The target is a GNAT family N-acetyltransferase from Thalassotalea.

Target sequence: MSDFFIETADKSDKKAIQRFYKQQRYSARFLGDDMTYLVRDNQDIIASVIISFKDSHSFLHALVVAECWQHQGLATKLLIECQKHYPRLICFCAPELSPLYTKNGFTAVSLIDLPEDLQLRFKAYRKNHELVPMIWRHCE

Starting minibinder: MTEEQREVLASMNDEELEFFEEMLEAMMKEDMRAAHKLVKEAQRKGSRRYKVILDAAGEIAKELSRLQ

In silico complex, binder last:
Amino acid sequence: MSDFFIETADKSDKKAIQRFYKQQRYSARFLGDDMTYLVRDNQDIIASVIISFKDSHSFLHALVVAECWQHQGLATKLLIECQKHYPRLICFCAPELSPLYTKNGFTAVSLIDLPEDLQLRFKAYRKNHELVPMIWRHCE
Amino acid sequence: MTEEQREVLASMNDEELEFFEEMLEAMMKEDMRAAHKLVKEAQRKGSRRYKVILDAAGEIAKELSRLQ
Repeated sequence: MSDFFIETADKSDKKAIQRFYKQQRYSARFLGDDMTYLVRDNQDIIASVIISFKDSHSFLHALVVAECWQHQGLATKLLIECQKHYPRLICFCAPELSPLYTKNGFTAVSLIDLPEDLQLRFKAYRKNHELVPMIWRHCE
Repeated sequence: MTEEQREVLASMNDEELEFFEEMLEAMMKEDMRAAHKLVKEAQRKGSRRYKVILDAAGEIAKELSRLQ
């Protein structure tokens, strides 16, 4: 079994990351201040997650593992790496992924418990998706 | 803590120690912007040592928070 290392993306990785998400049929948009964490097999990106900042909140999104690499703990490795680097993470997860996040210390919260700007984002995203807002904190 | 983390932390120069202390403080104070800035700095340096230091500071902060 190969050991996989988590990399933090730099600007030269942008096209490869965009290609990865397109191949996985996931719409991801990159803001210049975002931090992306990657797993590679040789030259190929096989898993990725994005941390975006707005108003002092770390929003974790676009956690994707290529289909043939799923169920090998790569999503968990990405979450653990983010948890080493940020004291709090917020995500809007699909209900079927809730067990993954709960196992990694995230807790579902009600909409009213989110900061106001994230409440507005959740309402906008929710129009097209069934989502659960979840939070993880390093102190818990 | 891994053996690599122990070896790196035991051999930090002044710049590395400052980075470690800043990251530990950012995590303990829950300063999201400072933590993000330090992650980006470690990425820019491209050094395995700085990644080890970054990860170690985060892990130590998490453990210290549990003890409180």

Nothing here has been measured: every structure and every change in binding is a model's prediction.

Suppose someone swaps in M23Y+G58F, where the binder's Met23 rests against target His85 and Gly58 just grazes target Lys84. Is that an upgrade for predicted binding over the parent, the best design so far? No, a large downgrade. The variant has no reliable modelled placement on the target. Two aromatic rings may be more than this surface can accommodate, though their effects cannot be separated here.

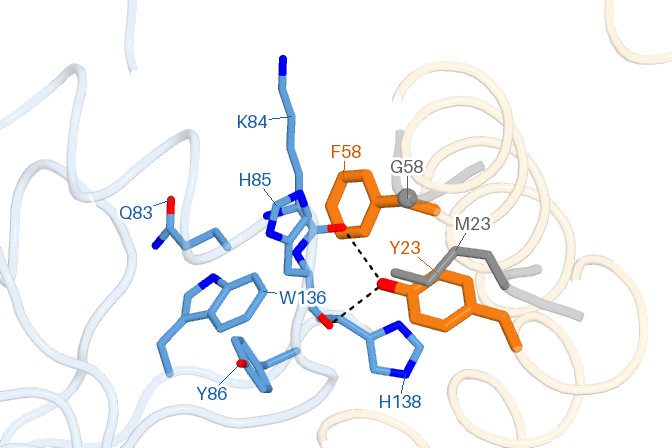
M23Y+G58F near target Lys84, His85 and His138, with old side chains gray, new ones orange and target residues blue. Dashes in these pictures mark polar contacts in a single prediction; a bond that most other predictions lack is treated as absent in the text.

The binder's Met32, in helix 3, lies against target Phe53, Ser56, Ser58, Pro87 and Arg88. What does M32E do to predicted affinity? It lowers it sharply, again leaving no dependable pose. Target Arg88 might seem a natural partner for glutamate, but stripping water from a charge beside a phenylalanine and a proline probably costs too much.

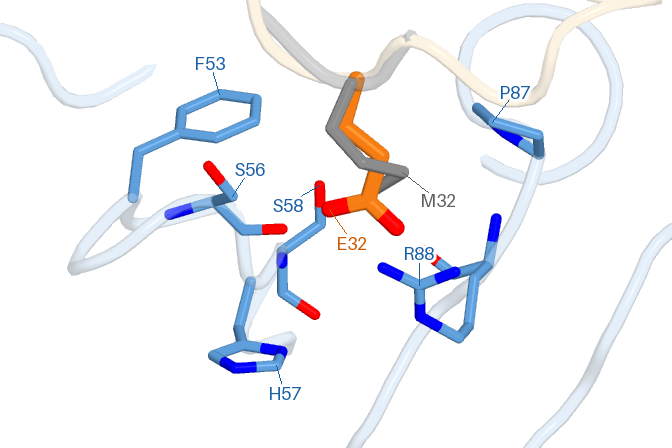
M32E laid onto the parent's pose, near target Phe53, Ser58, Pro87 and Arg88.

With that same methionine replaced through M32N, is the binder expected to hold the target more tightly or more loosely? More tightly. Asn32 keeps the packing on target Pro87 and Arg88 and adds a hydrogen bond to target Ser58. A short, neutral amide seems to satisfy the polar part of this site without burying a charge. This variant becomes the parent.

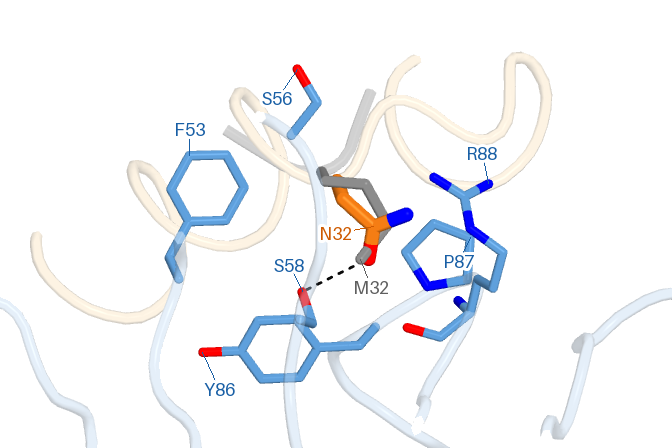
M32N beside target Ser58, Pro87 and Arg88.

Suppose G58F comes alone, replacing the helix 4 glycine that skims target Lys84. Does predicted binding improve? No, it suffers badly. Phe58 lies against target Gln83 and Lys84, but the binder's Met27, Val39 and Asp55 lose their packing on target His85, Tyr86 and Lys84, respectively. The ring probably acts as a wedge where glycine lets the helix come close.

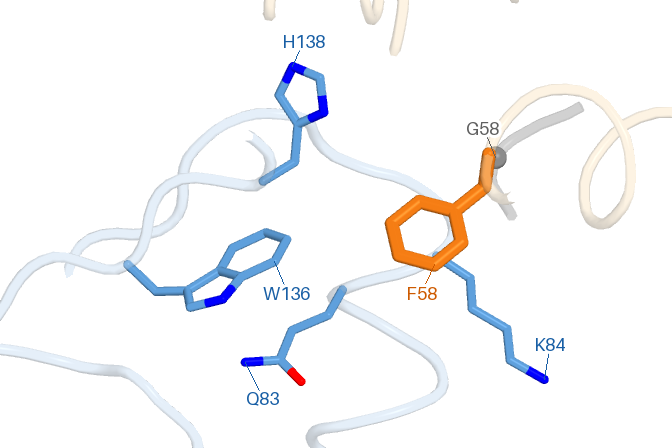
G58F near target Gln83, Lys84, Trp136 and His138.

In helix 3, Lys40 touches target Asp33 and Met35 and hydrogen-bonds to the backbone of Asp34, while Gln43 lies along target Thr8 to Asp10 and bonds to the backbone of Ala9. How does K40R+Q43M move predicted affinity? Downward. Arg40 still touches target Asp33 and Met35, and Met43 rests on Thr8 and Met35, but both backbone hydrogen bonds vanish. These target loops may prefer hydrogen-bond donors to hydrophobic contact, though either mutation could be responsible.

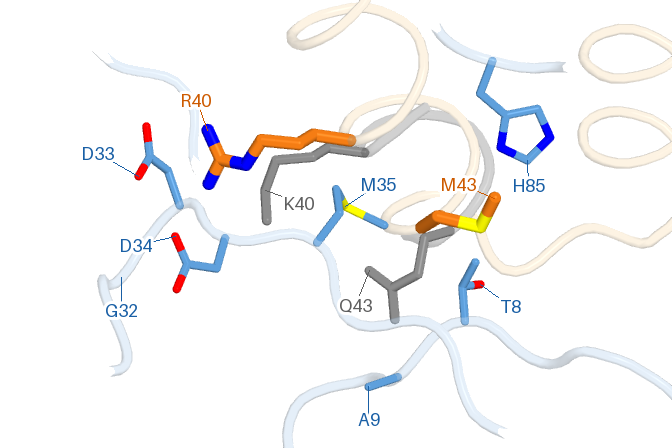
K40R+Q43M near target Thr8, Ala9, Asp33, Asp34 and Met35.

The binder's Glu30 sits against target Pro87 and His138. Its His36 packs on target Phe53 and Tyr86, hydrogen-bonding to that tyrosine and to the backbone of Asp33. Is E30D+H36F predicted to bind more tightly or more loosely? Far more loosely, with no trustworthy pose. Phenylalanine keeps a ring but cannot make histidine's hydrogen bonds, and aspartate has less reach than glutamate; either loss could matter.

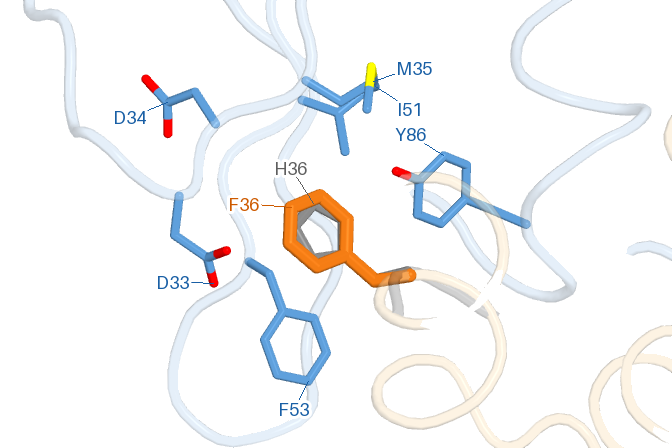
H36F laid onto the parent's pose, near target Asp33, Phe53 and Tyr86.

Suppose we make V39L, where the binder's valine nestles against target Met35, His85 and Tyr86. Is that a predicted upgrade? No, a downgrade. Leu39 touches the same residues, and new hydrogen bonds form nearby, but the binder's Gln43 leaves target Thr8 and its Leu54 leaves target His85. The longer side chain likely nudges its neighbours away from the surface.

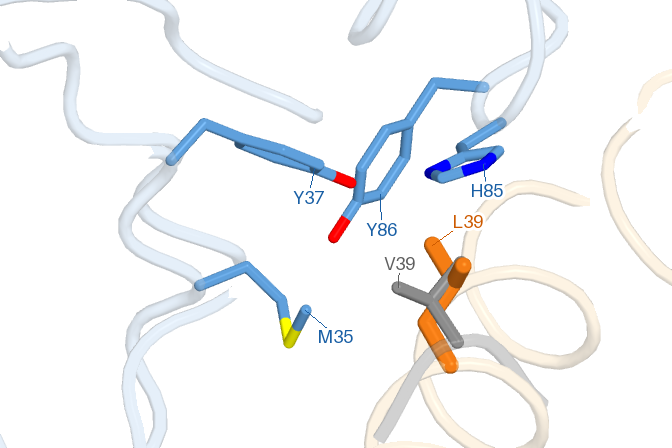
V39L among target Met35, His85 and Tyr86.

What does E30D+A61Q do to computed affinity, given that Glu30 leans on target Pro87 and His138 and Ala61 only brushes that histidine? It lowers it greatly. Asp30 trades its packing for a salt bridge to target Arg88, Gln61 makes hardly any contact, and the binder's Lys40 slips off target Asp33. E30D also appears in the earlier pair that fares badly, which casts suspicion on the shorter acid without proving it responsible.

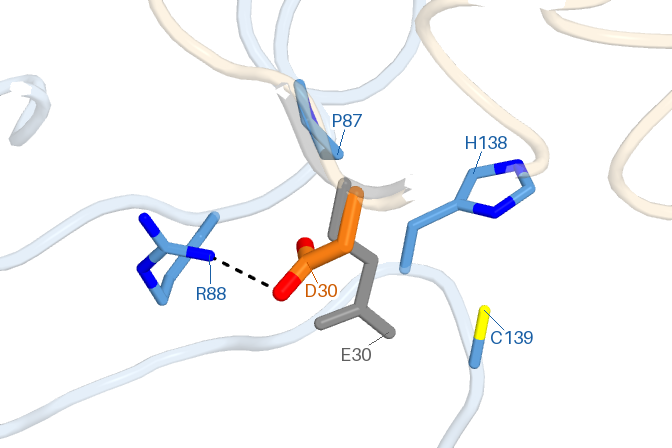
E30D near target Pro87, Arg88 and His138.

Now take V39A+S65W, changing the valine beside target Met35, His85 and Tyr86 and the helix 4 serine that touches target Cys139. Is the modelled binding tighter or looser? Tighter. Ala39 touches only target Met35, Trp65 lies on Cys139, and the binder's Asn32 gains a hydrogen bond to the backbone of target Arg88. A smaller residue at 39 may let the helix settle, or tryptophan may cover more surface; the credit cannot be divided. Both mutations carry forward.

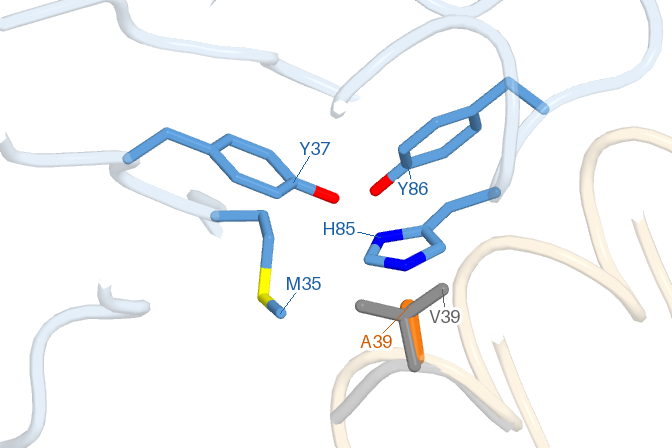
V39A near target Met35, His85 and Tyr86.

The binder's Met27 packs on target Tyr86 and Pro87 while its backbone hydrogen-bonds to target His138, and its Glu59 forms a salt bridge with target Lys84. Would M27L+E59L be an upgrade for predicted binding? No, a steep downgrade. Leu27 keeps the packing but loses the hydrogen bond, and Leu59 finds no lasting partner. Asn32 also switches its backbone partner from target Arg88 to Ser56. Losing the charge pair is a plausible cause, as is exchanging flexible methionine for branched leucine.

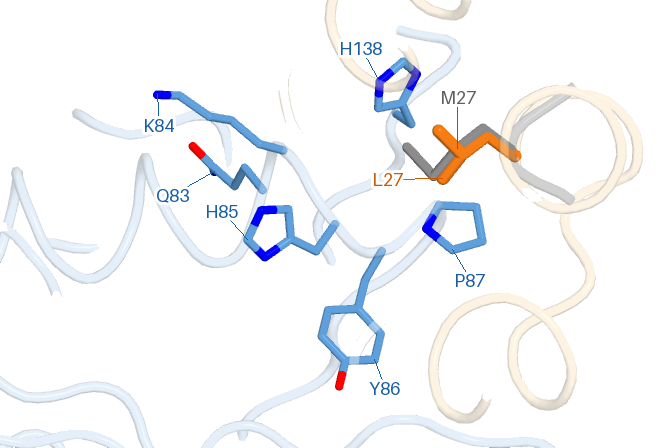
M27L near target Tyr86, Pro87 and His138.

Gln43 bonds to the backbone of target Ala9 and touches Asp10 and Met35. Asp55 packs on target Lys84 and hydrogen-bonds to His85, though it sits near the like charge of Glu81. What happens to predicted affinity with Q43D+D55H? It falls a long way. His55 keeps the contacts without the repulsion, but the binder's Glu59 loses its salt bridge to target Lys84. Asp43 reaches only target Thr8. An acid may be unwelcome near target Asp10 and Asp34, though the histidine could share the blame.

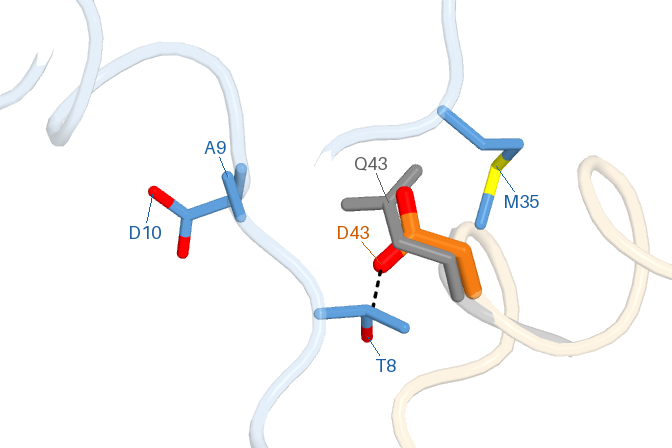
Q43D near target Thr8, Ala9, Asp10 and Met35.

Consider A34K+Q43R, which changes that same glutamine by target Ala9, Asp10 and Met35, along with an alanine that has no regular target contact. Should we expect tighter or looser binding? Tighter. Arg43 lies on target Thr8 and Met35 and hydrogen-bonds to the backbone of Asp34, while Lys34 stays clear. The binder's Glu30 gains a salt bridge to target Arg88, His36 reaches target Ile51, and Ala39 meets target Tyr86, although His36 and Lys40 each give up a hydrogen bond. Added positive charge probably suits these acidic loops, but neither mutation is tested alone. This is the new parent.

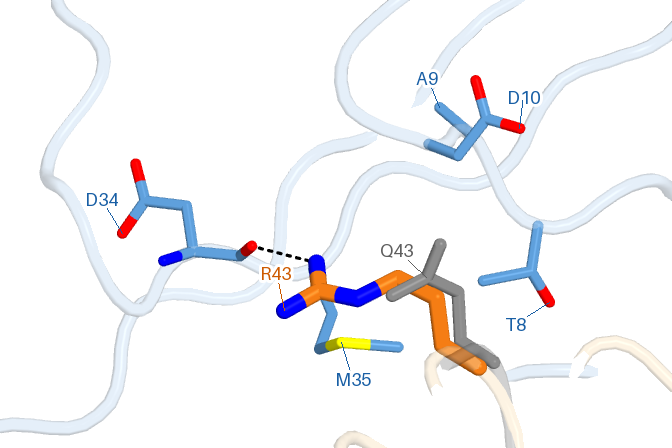
Q43R near target Thr8, Asp10, Asp34 and Met35.

Suppose this parent receives E25K+G58F. Glu25 has no settled target contact, and Gly58 grazes target Lys84 and His138. Is predicted binding any better? No, much worse. Lys25 stays out of the interface, while Phe58 presses on target Gln83 and Lys84. The binder's His36 loses target Met35 and Ile51, and its Ala39 loses target Tyr86, suggesting that bulk on helix 4 shifts helix 3 as well.

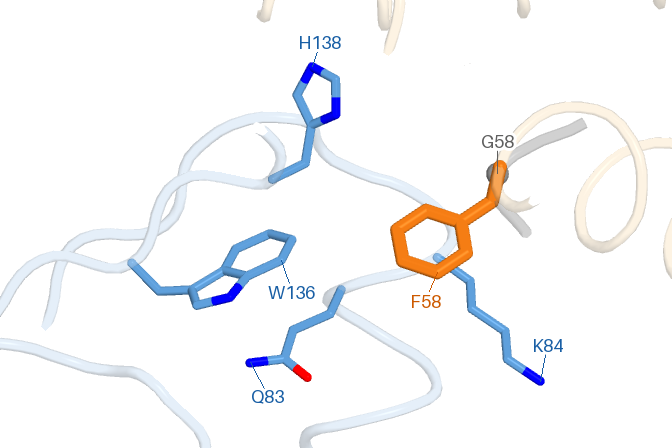
G58F beside target Gln83, Lys84, Trp136 and His138.

What does G58F+K62R do to modelled affinity, changing that glycine together with a lysine whose backbone hydrogen-bonds to target His138? It lowers it. Phe58 spreads over target Gln83, Lys84 and Trp136, but Arg62 scarcely reaches His138. The binder's Asp55 loses its hold on target Lys84 and His85, and Glu59 stops packing on that lysine. The ring's new contacts seem not to repay those it displaces.

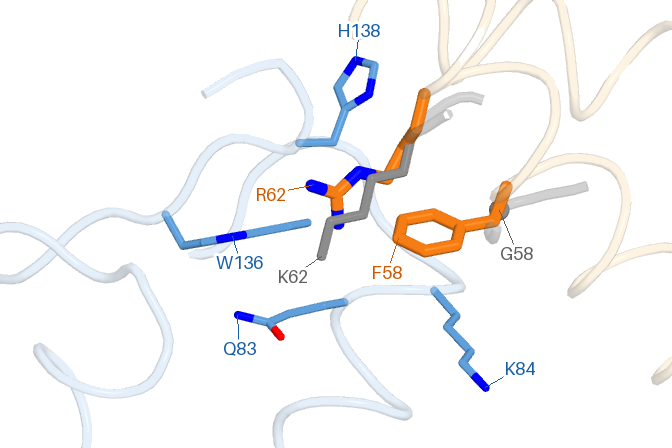
G58F+K62R near target Gln83, Lys84, Trp136 and His138.

The binder's Lys40 now forms a salt bridge with target Asp33 and lies against target Met35. Is K40Y predicted to bind more tightly or more loosely? More loosely. Tyr40 keeps the methionine contact but cannot pair charges with the aspartate. That lost salt bridge is the likely cost, and a new contact between Arg43 and target Ala9 does not make up for it.

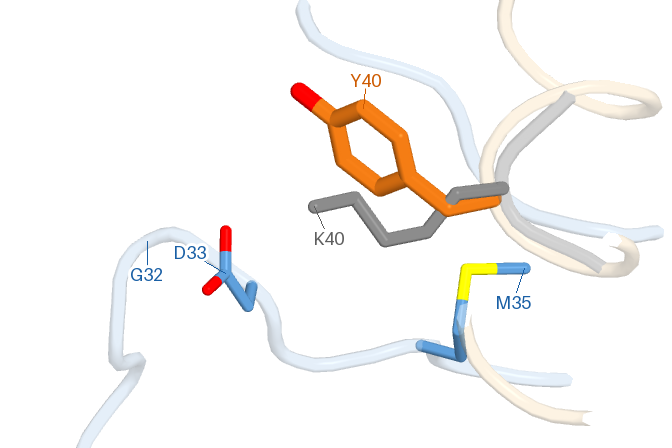
K40Y near target Asp33 and Met35.

Suppose someone makes G58F+Q68R, replacing the glycine by target Lys84 and His138 and a terminal glutamine with no consistent partner. Is that a computed gain? No, a heavy loss. Arg68 remains free, and Phe58 meets target Gln83 and Lys84. Despite some new helix 3 contacts, the binder loses the salt bridge from Glu30 to target Arg88 and its packing on target Ile51, which again suggests an interface pushed out of position.

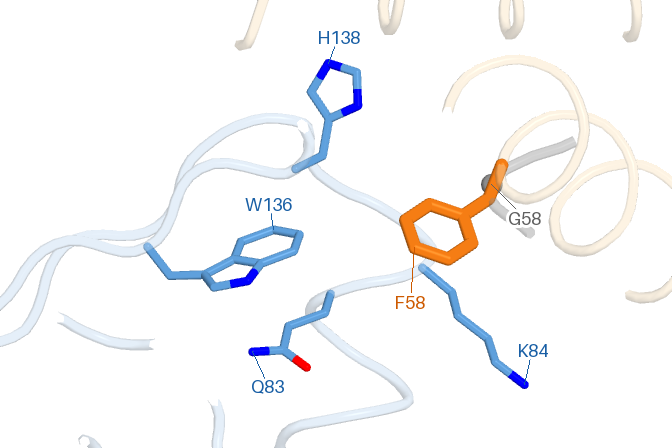
G58F with target Gln83, Lys84, Trp136 and His138.

And what does E21L+G58F do to predicted affinity, when Glu21 has no stable target contact and Gly58 only skims target Lys84 and His138? It lowers it. Leu21 stays off the target, and Phe58 packs on target Gln83, Lys84 and His138. His36 shifts from target Met35 and Ile51 toward Asp33, and Ala39 leaves target Tyr86. Crowding is again the likely cause, though the contacts do not explain why the penalty is smaller than with G58F+Q68R.

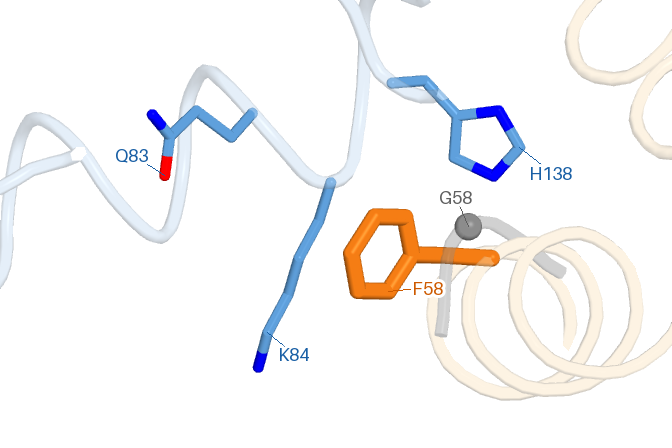
G58F near target Gln83, Lys84 and His138.

The best design therefore carries M32N+A34K+V39A+Q43R+S65W. It is predicted to bind far better than the starting minibinder, and its interface is modelled with confidence.

Final sequence: MTEEQREVLASMNDEELEFFEEMLEAMMKEDNRKAHKLAKEARRKGSRRYKVILDAAGEIAKELWRLQ

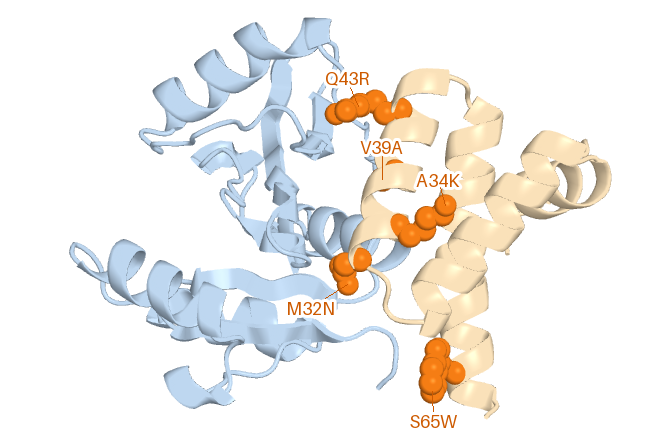
The whole final complex, with the target pale blue, the binder pale orange and side chains that differ from the start as orange spheres.

So what does this target want from a binder? The predictions favor close packing along target His85, Tyr86 and Pro87, supplied by the binder's Met23, Met27, Ala39 and Leu54. At binder position 32 they favor a short, neutral amide that bonds to target Ser58 and the backbone of Arg88. Histidine at 36 offers both a ring for target Ile51, Phe53 and Tyr86 and a hydrogen bond to the backbone of Asp33.

Around that core, the favored charges complement the target's: Lys40 and Arg43 by the loop carrying target Asp33 and Asp34, Glu30 against target Arg88 and Arg137, Lys51 against target Glu81, and Glu59 against target Lys84. Helix 4 also holds target His85 through Asp55, His138 through its backbone at 61 and 62, and Cys139 through Trp65. The support for Lys34, Ala39, Arg43 and Trp65 comes only from paired mutations.

The predictions disfavor glutamate at binder position 32, leucine at 39, tyrosine in place of the charge at 40 and, less certainly, aspartate at 30 or 43. Most consistently, they favor keeping glycine at 58 over phenylalanine, whose added contacts come at the expense of others across the interface.